The target is a LuxR C-terminal-related transcriptional regulator from Oceanobacillus.

Target sequence: MVKLLIIGPPSISTHKLYSRVSREADINLIGIVDNESEIKDIISDDQPDLILVHYAEERLYLAETIKNSFPEMKLMFVLSSSRKDAIFYGLKIGVVSFILNNVTPHCLVRSISNVCEDQHVVSGELVRTLLVNIRTEDFFEKQLFNHKLGKHFSLSRRDNEIAFLVYKNKKNIEIAEYLKLKEKTVRDYVSKIYRKFGVRKRTELIQILTEIMQIEEKMLEK

Starting nanobody, numbered sequentially along the chain: DVQLVESGGGLVQPGGSLRLSCAASGFDDDIDAMGWFRQAPGKEREFIGAIWWVRDSIFYAVSVKGRFTISRDNSKNTLYLQMNSLRPEDTAVYYCAAGETLYHSSKFWPYWGQGTLVTVSS

The two are predicted to dock like this:
């Protein structure tokens, strides 16, 4: 039996969902609360197993306050849309379970049970949003690239950024979009990089950068 | 038609007891909860407690926990509020409400009684 607290005013779509879910045999609903001053007292007195937070910008402070005051409290965000801001904010404050408000009551009941068994639940559409918007900043690879390239050439920070993206086989238009520059500005940077490497073609530059990255260095033995 | 009629309010001394009743009729299939709210002069309605008979769950506001007891007579559709160890700050108009589930906010309860006045004074 899961002691469940729901935070947030219902919308038409979530009222029916929460009413149906709360009737399930494995759920013990403590209440549906939208009053900030009441919530901390309820948590302290009744100690819910899981808190379902209906996500809204005006409740960001409340969710963070709950996690700060009760770090071990399990939170699940119920989202109305697949916006990355809500997912990343939840992750920042220690919430790792996210579900869309359009799921079936049975799906939500299973998700609640899984979260109470220390699983993390994310609706499939939200996973796709997360994966598409995870910056695969190749931060470690970029640091290694800058280190190895710096042994052979003295380049500015901007030149290093553009050279790395060329090494990753990005076109000038893609580099411009990524760095929030005009394509002509990127073209000018690439031309300067060509001169510094003594090459005339993009393929020659990529070949040199690939060779630099393939040079193995003897590591210090410890 | 859903009707809720409170009774049992009155004047009582601090430390005294009082029992409120709410007679209910005309519930449709969607009503599964009854609750008590109160409103002191110049203040917003305050959640006191509720019973949700889908689970036989009873919940109390922290301010009244241990002093107030909610019960329901299923055969009569009557909700009770037993108030013990009353304090002057318990002085308010007490309202019975009916709805689908355990909202602590008064604005999500569709059905209300007229209210009964409780005065706690020496």
């Amino acid at each position: 039996m899961v002691k469940l607290l729901i935070i947030g005013p219902p919308s038409i779509s979530t009222h029916k969902l929460y009413s149906r879910v709360s009737r399930e045999a494995d759920i013990n609903l403590i209440g549906i609360v939208d009053n900030e001053s009441e919530i901390k007292d309820i948590i302290s007195d009744d100690q819910p197993d899981l808190i379902l937070v209906h996500y809204a910008e005006e409740r960001l402070y409340l969710a963070e306050t709950i996690k700060n005051s009760f770090p071990e409290m399990k939170l699940m965000f119920v989202l109305s849309s697949s916006r990355k801001d809500a997912i990343f904010y939840g992750l920042k404050i220690g919430v790792v379970s996210f579900i869309l408000n359009n799921v079936t009551p049975h799906c939500l009941v299973r998700s609640i049970s899984n979260v109470c068994e220390d699983q993390h639940v994310v609706s499939g559409e939200l996973v796709r949003t997360l994966l598409v918007n995870i910056r695969t900043e190749d931060f470690f690879e970029k640091q290694l690239f800058n280190h190895k390239l710096g042994k052979h050439f003295s380049l500015s920070r901007r030149d290093n950024e553009i050279a790395f993206l060329v090494y990753k086989n990005k076109k000038n238009i893609e580099i411009a979009e990524y760095l929030k520059l005009k394509e002509k500005t990127v073209r000018d940077y690439v031309s300067k990089i060509y001169r510094k490497f003594g090459v005339r073609k993009r393929t020659e530059l990529i070949q040199i950068l690939t060779e630099i990255m393939q040079i193995e260095e003897k590591m210090l033995e410890k | 038609d859903v009707q809720l009629v409170e009774s049992g309010g009155g004047l009582v001394q601090p430390g005294g007891s009082l029992r409120l009743s709410c007679a209910a009729s005309g519930f449709d299939d969607d009503i599964d909860a009854m609750g008590w709210f109160r409103q002191a002069p110049g203040k917003e309605r305050e959640f006191i407690g509720a019973i949700w008979w889908v689970r036989d769950s009873i919940f109390y506001a922290v301010s009244v926990k241990g002093r107030f007891t909610i019960s329901r007579d299923n055969s009569k559709n009557t909700l009770y509020l037993q108030m013990n160890s009353l304090r002057p700050e318990d002085t308010a108009v007490y309202y019975c409400a009916a709805g689908e589930t355990l909202y602590h906010s008064s604005k999500f309860w569709p059905y209300w009684g007229q209210g009964t006045l409780v005065t706690v004074s020496s």

All structures and binding outcomes described here are computed predictions, not measurements.

## Design 1: L102F+S105G

The CDR3 pair L102F+S105G is predicted to destabilize the complex, so the starting design stays. Its Leu102 forms a backbone-to-backbone hydrogen bond with target Ile32, while its Ser105 only grazes target Asp34. The mutant cannot be placed reliably on the target, leaving the cause and each mutation's share unclear.

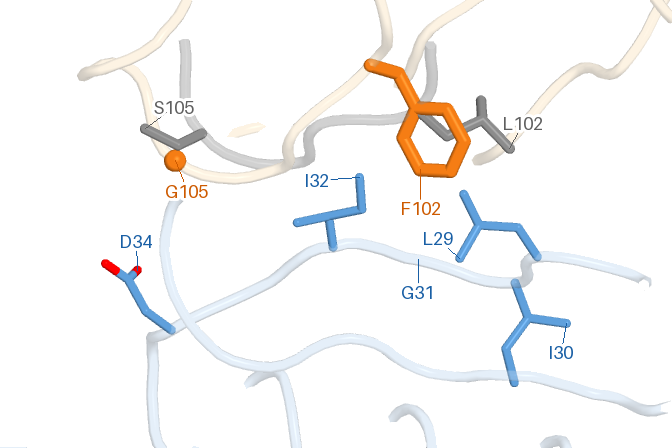
L102F+S105G near target Leu29 to Ile32 and Asp34, with old side chains gray, new ones orange and target residues blue. Here and below, any dashes link polar atoms that lie close in one sampled model; the text follows the consensus of the predictions, so the two can differ.

## Design 2: W52N

With W52N in CDR2, the modelled interaction gets stronger, and the mutation is kept. The tryptophan lies against target Ser22, Arg23 and Leu29, whereas asparagine just brushes Ser22. Other binder residues gain contacts: the Asp29 backbone and Arg55 engage target Arg23, and Thr101 hydrogen-bonds to target Ser22. Removing the bulky ring may let the surrounding loops settle closer.

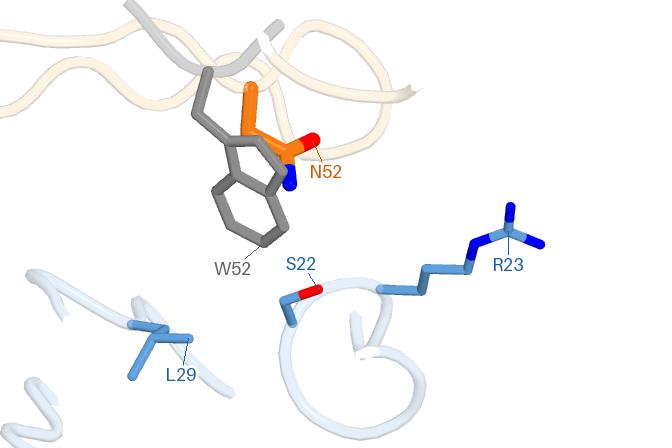
W52N with target Ser22, Arg23 and Leu29.

## Design 3: D32E

D32E in CDR1 is predicted to destabilize the complex greatly and is dropped. Binder Asp32 forms a salt bridge with target Arg23. Glutamate keeps the charge but adds a methylene, which suggests that length matters here, although no dependable bound structure emerges to confirm this.

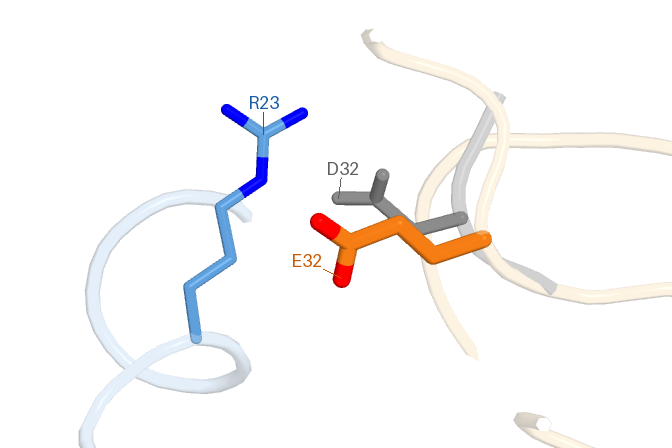
D32E beside target Arg23.

## Design 4: R55K+H104W

Combining mutations in CDR2 and CDR3, R55K+H104W makes the modelled interaction much stronger, and both are carried forward. Lys55 keeps the arginine's hydrogen bonds to the backbone of target Glu24 and Ile27 and also reaches that of Ser22, as suits a compact ammonium group among carbonyls.

Trp104 retains the histidine's bonds to the backbone of target Ile30 and Ile32, but trades a hydrogen bond with Glu38 for packing against the nonpolar Ile42. Either mutation could account for the gain.

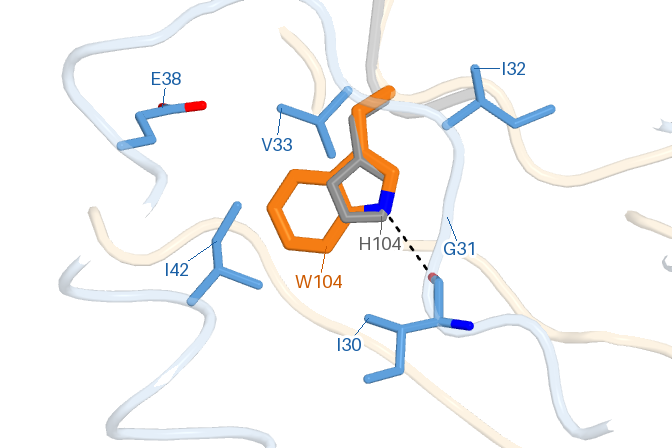
H104W with target Ile30 to Val33, Glu38 and Ile42.

## Design 5: K55N

The modelled interaction gets weaker with K55N in CDR2, so lysine stays. Asparagine loses the hydrogen bonds to the backbone of target Ser22, Glu24 and Ile27 and only skims Met1, Ile27 and Asn28. It probably lacks both the reach and the positive charge that suit these carbonyls.

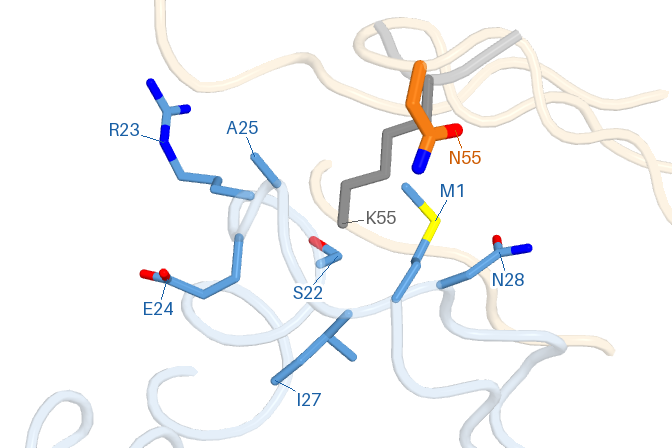
K55N among target Met1, Ser22 to Ala25, Ile27 and Asn28.

## Design 6: W104R

W104R in CDR3 is predicted to destabilize the complex and is not kept. Arginine preserves the bonds to the backbone of target Ile30 and Ile32, still touches Val33 and Ile42, and adds a salt bridge with Asp46. However, packing against target Gly31 disappears, as do the contacts of binder Lys107 with target Pro10 and binder Phe108 with target Ser11. An ion pair apparently cannot replace a broad, rigid ring on this largely nonpolar patch.

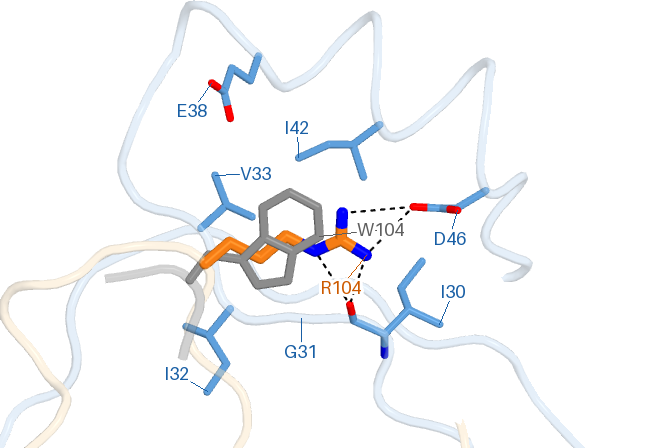
W104R with target Ile30 to Val33, Ile42 and Asp46.

## Design 7: T101V

T101V, also in CDR3, is predicted to stabilize the complex and joins the best design so far. Threonine rests against target Ser19 and hydrogen-bonds to Ser22. Valine gives up that bond, keeps the Ser19 contact and reaches target Ile32. Since the two side chains are similar in size, the gain likely comes from placing a methyl rather than a hydroxyl near a hydrophobic surface.

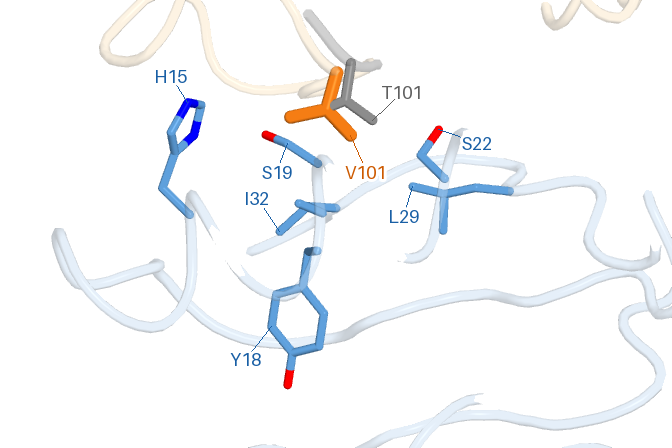
T101V among target His15, Tyr18, Ser19, Ser22 and Ile32.

## Design 8: Y103R

After Y103R in CDR3, the modelled interaction gets weaker, and tyrosine is retained. Both residues hydrogen-bond to target His15 and touch Ile32. Arginine adds a salt bridge with target Asp34 but loses the ring's packing against Pro10 and His15, which seems to be worth more than the new charge pair.

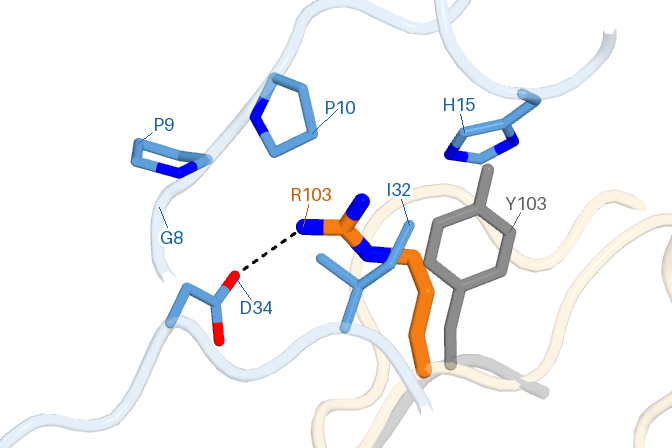
Y103R with target Pro10, His15, Ile32 and Asp34.

## Design 9: E100S

The CDR3 mutation E100S is predicted to destabilize the complex and is set aside. Glutamate hydrogen-bonds to target His15, whereas serine makes only glancing contact with His15 and Ser19. The position appears to need an acceptor long enough to reach the histidine.

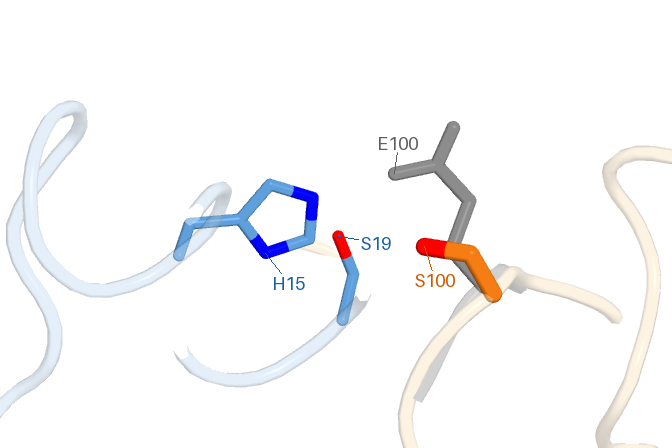
E100S beside target His15 and Ser19.

## Design 10: D29S+D32T

D29S+D32T in CDR1 strengthens the modelled interaction and becomes the best design so far. Binder residue 29 loses its backbone hydrogen bond to target Arg23. Thr32 gives up the aspartate's salt bridge with that arginine, but still packs against it and now meets target Ser22. Binder Lys55 also gains packing against target Met1, Ala25 and Asn28. A closer overall fit may outweigh the lost polar bonds, though neither mutation can be credited alone.

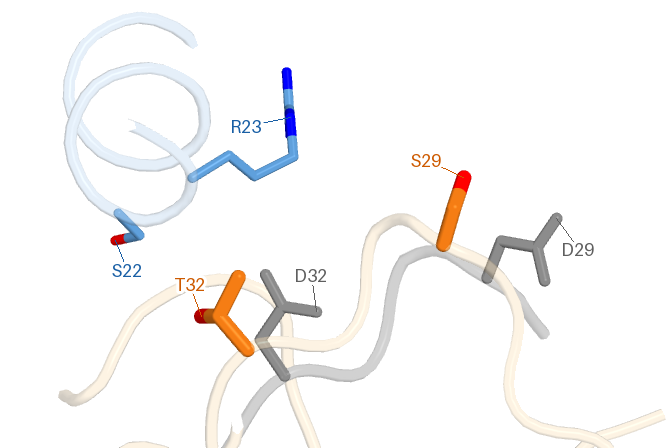
D29S+D32T with target Ser22 and Arg23.

## Design 11: V101I

With V101I in CDR3, the modelled interaction gets much weaker, so valine stays. Both side chains touch target His15, Tyr18, Ser19 and Ile32, so the local contacts do not explain the loss. Elsewhere, binder Thr32 parts from target Ser22 and Arg23, and binder Lys55 from target Met1. The extra carbon may overfill the site and lift neighbouring loops away.

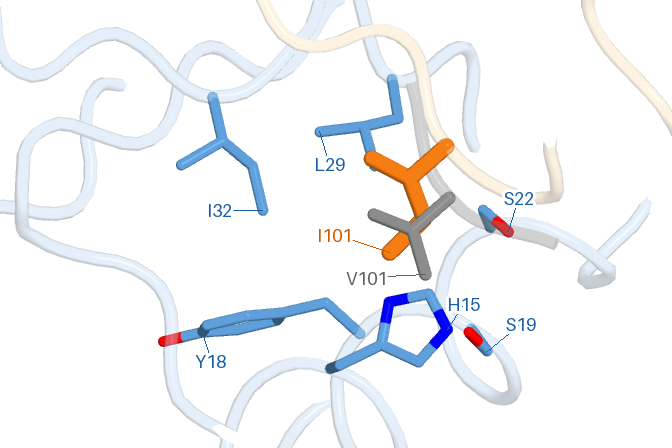
V101I among target His15, Tyr18, Ser19 and Ile32.

## Design 12: S29N

S29N in CDR1 leaves the modelled interaction essentially unchanged and is not adopted. Serine and asparagine alike have only marginal contact with target Arg23, as expected at the rim of an interface. A new hydrogen bond between binder Asn52 and target Asn28 brings no evident benefit.

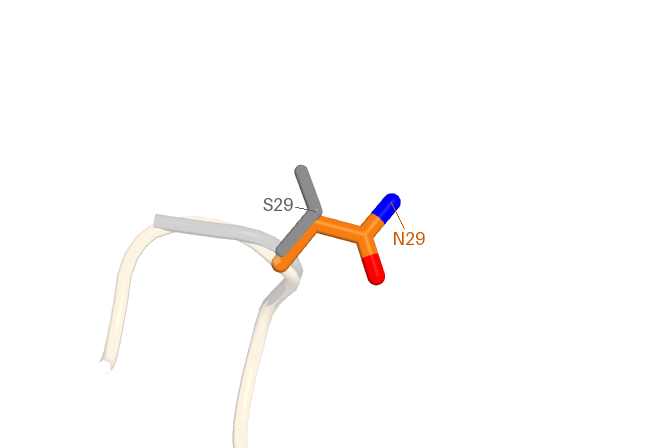
S29N, with no target residue near enough to be drawn.

## Design 13: S29K+E100D

The predicted stability of the complex stays about the same with S29K+E100D, and neither mutation is carried forward. In CDR1, Lys29 finds no lasting partner on the target. In CDR3, Asp100 keeps the glutamate's hydrogen bond to target His15 and its backbone bond to Ser22, and also bonds to Ser19. Unless the two effects cancel, the shorter carboxylate seems an adequate substitute.

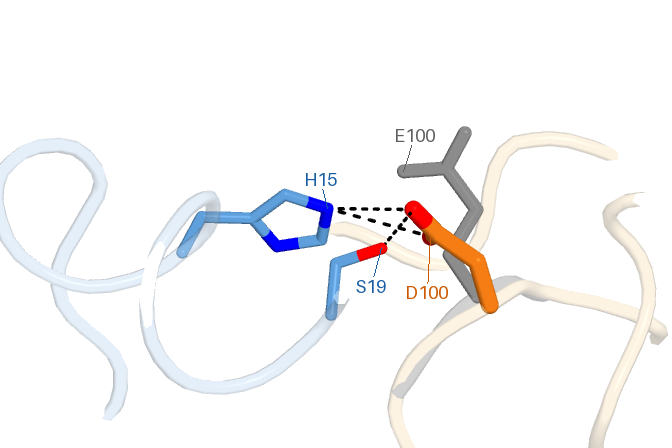
E100D beside target His15 and Ser19.

## Design 14: K55R+W104L

K55R+W104L is predicted to destabilize the complex severely, and the pair is discarded. In CDR2, Arg55 bonds to the backbone of target Glu24 but loses the lysine's bonds to Ser22 and Ile27. In CDR3, Leu104 holds on to target Ile32 and Val33 but lacks the tryptophan's hydrogen bond to Ile30 and its packing against Glu38 and Ile42. Both losses may contribute.

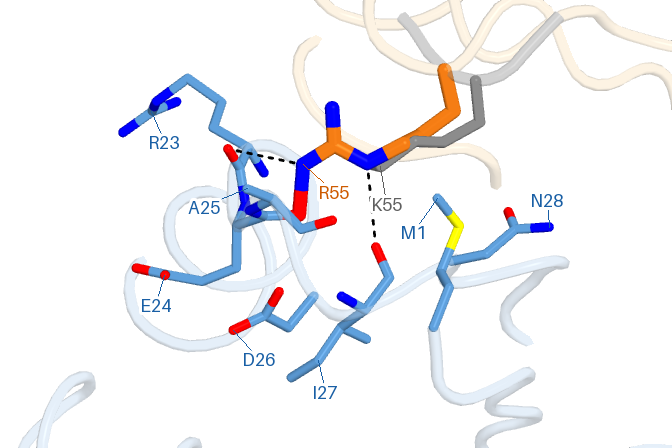
K55R with target Met1 and Arg23 to Asn28.

## Design 15: N52W+W104V

The modelled interaction gets far weaker with N52W+W104V, leaving the best design so far in place. The CDR2 tryptophan lies against target Ser22 and Leu29 and bonds to the backbone of Leu29 and Ile30, while binder Thr32 loses target Ser22 and Arg23. In CDR3, Val104 no longer reaches target Ile30, Glu38 or Ile42. Crowding at one site and underfilling at the other are plausible, but cannot be separated.

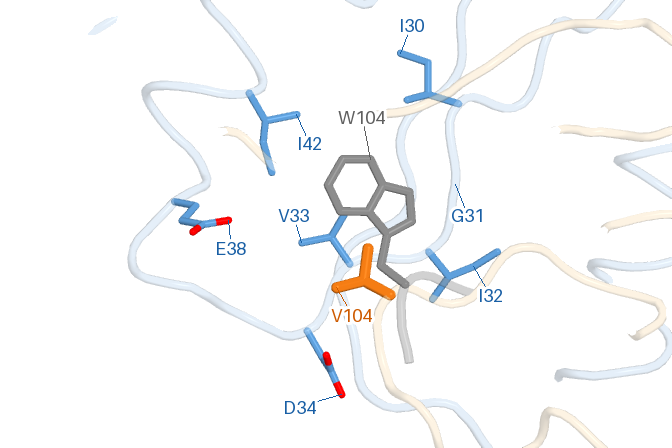
W104V with target Ile30 to Asp34, Glu38 and Ile42.

## Design 16: Y103W+W104E

The adjacent CDR3 mutations Y103W+W104E are predicted to destabilize the complex greatly, and neither is kept. Trp103 still covers target Pro10, His15 and Ile32 but lacks the tyrosine's hydrogen bond to His15. Glu104 bonds to the backbone of target Asp34 and Asn35, yet loses Ile30 and Ile42 and brings its negative charge close to Glu38. Repulsion probably compounds the lost contacts, though each mutation's share is unknown.

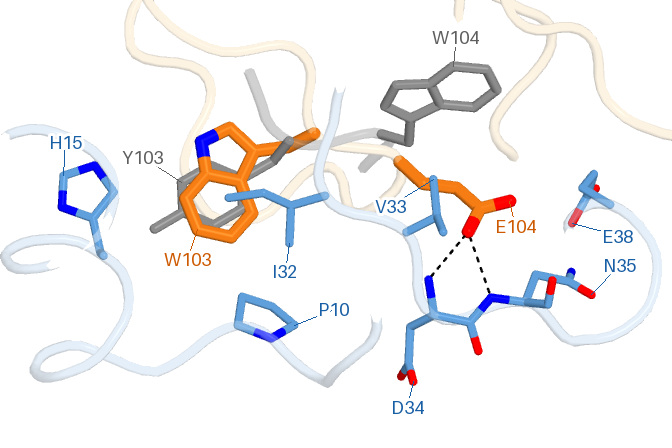
Y103W+W104E with target Pro10, His15, Ile32 to Asn35 and Glu38.

## What the target favors

The best design overall is design 10, which carries D29S+D32T+W52N+R55K+T101V+H104W and is predicted to form a far more stable complex than the starting nanobody.

Final sequence: DVQLVESGGGLVQPGGSLRLSCAASGFDSDITAMGWFRQAPGKEREFIGAINWVKDSIFYAVSVKGRFTISRDNSKNTLYLQMNSLRPEDTAVYYCAAGEVLYWSSKFWPYWGQGTLVTVSS

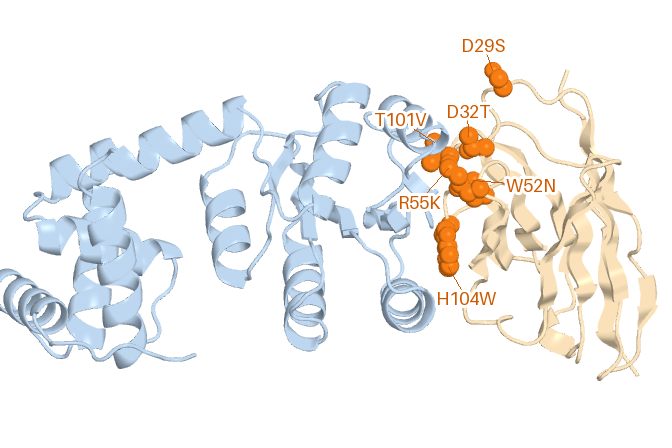
The whole final complex, with the target pale blue, the binder pale orange and side chains that differ from the start as orange spheres.

The predictions favor a CDR3 that pairs its backbone at positions 102 and 104 with target Ile32 and surrounds that pairing with closely fitting side chains. These are a carboxylate at 100 for target His15, valine at 101 between the target's helix and strand, tyrosine at 103 against target Pro10 and His15, and tryptophan at 104 across target Val33 and Ile42. In the other loops, they favor lysine at 55 among the target's backbone carbonyls, a modest side chain at 52 and probably a short one at 32. Binder position 29 appears tolerant.

They disfavor extra bulk at binder positions 32, 52 and 101, and side chains too short to reach their partners at 55 and 100. Aliphatic or acidic residues at 104 also fare poorly, though they are seen only alongside other mutations. Despite the target's acidic residues nearby, trading the aromatic ring at 103 or 104 for a salt bridge is predicted to weaken binding.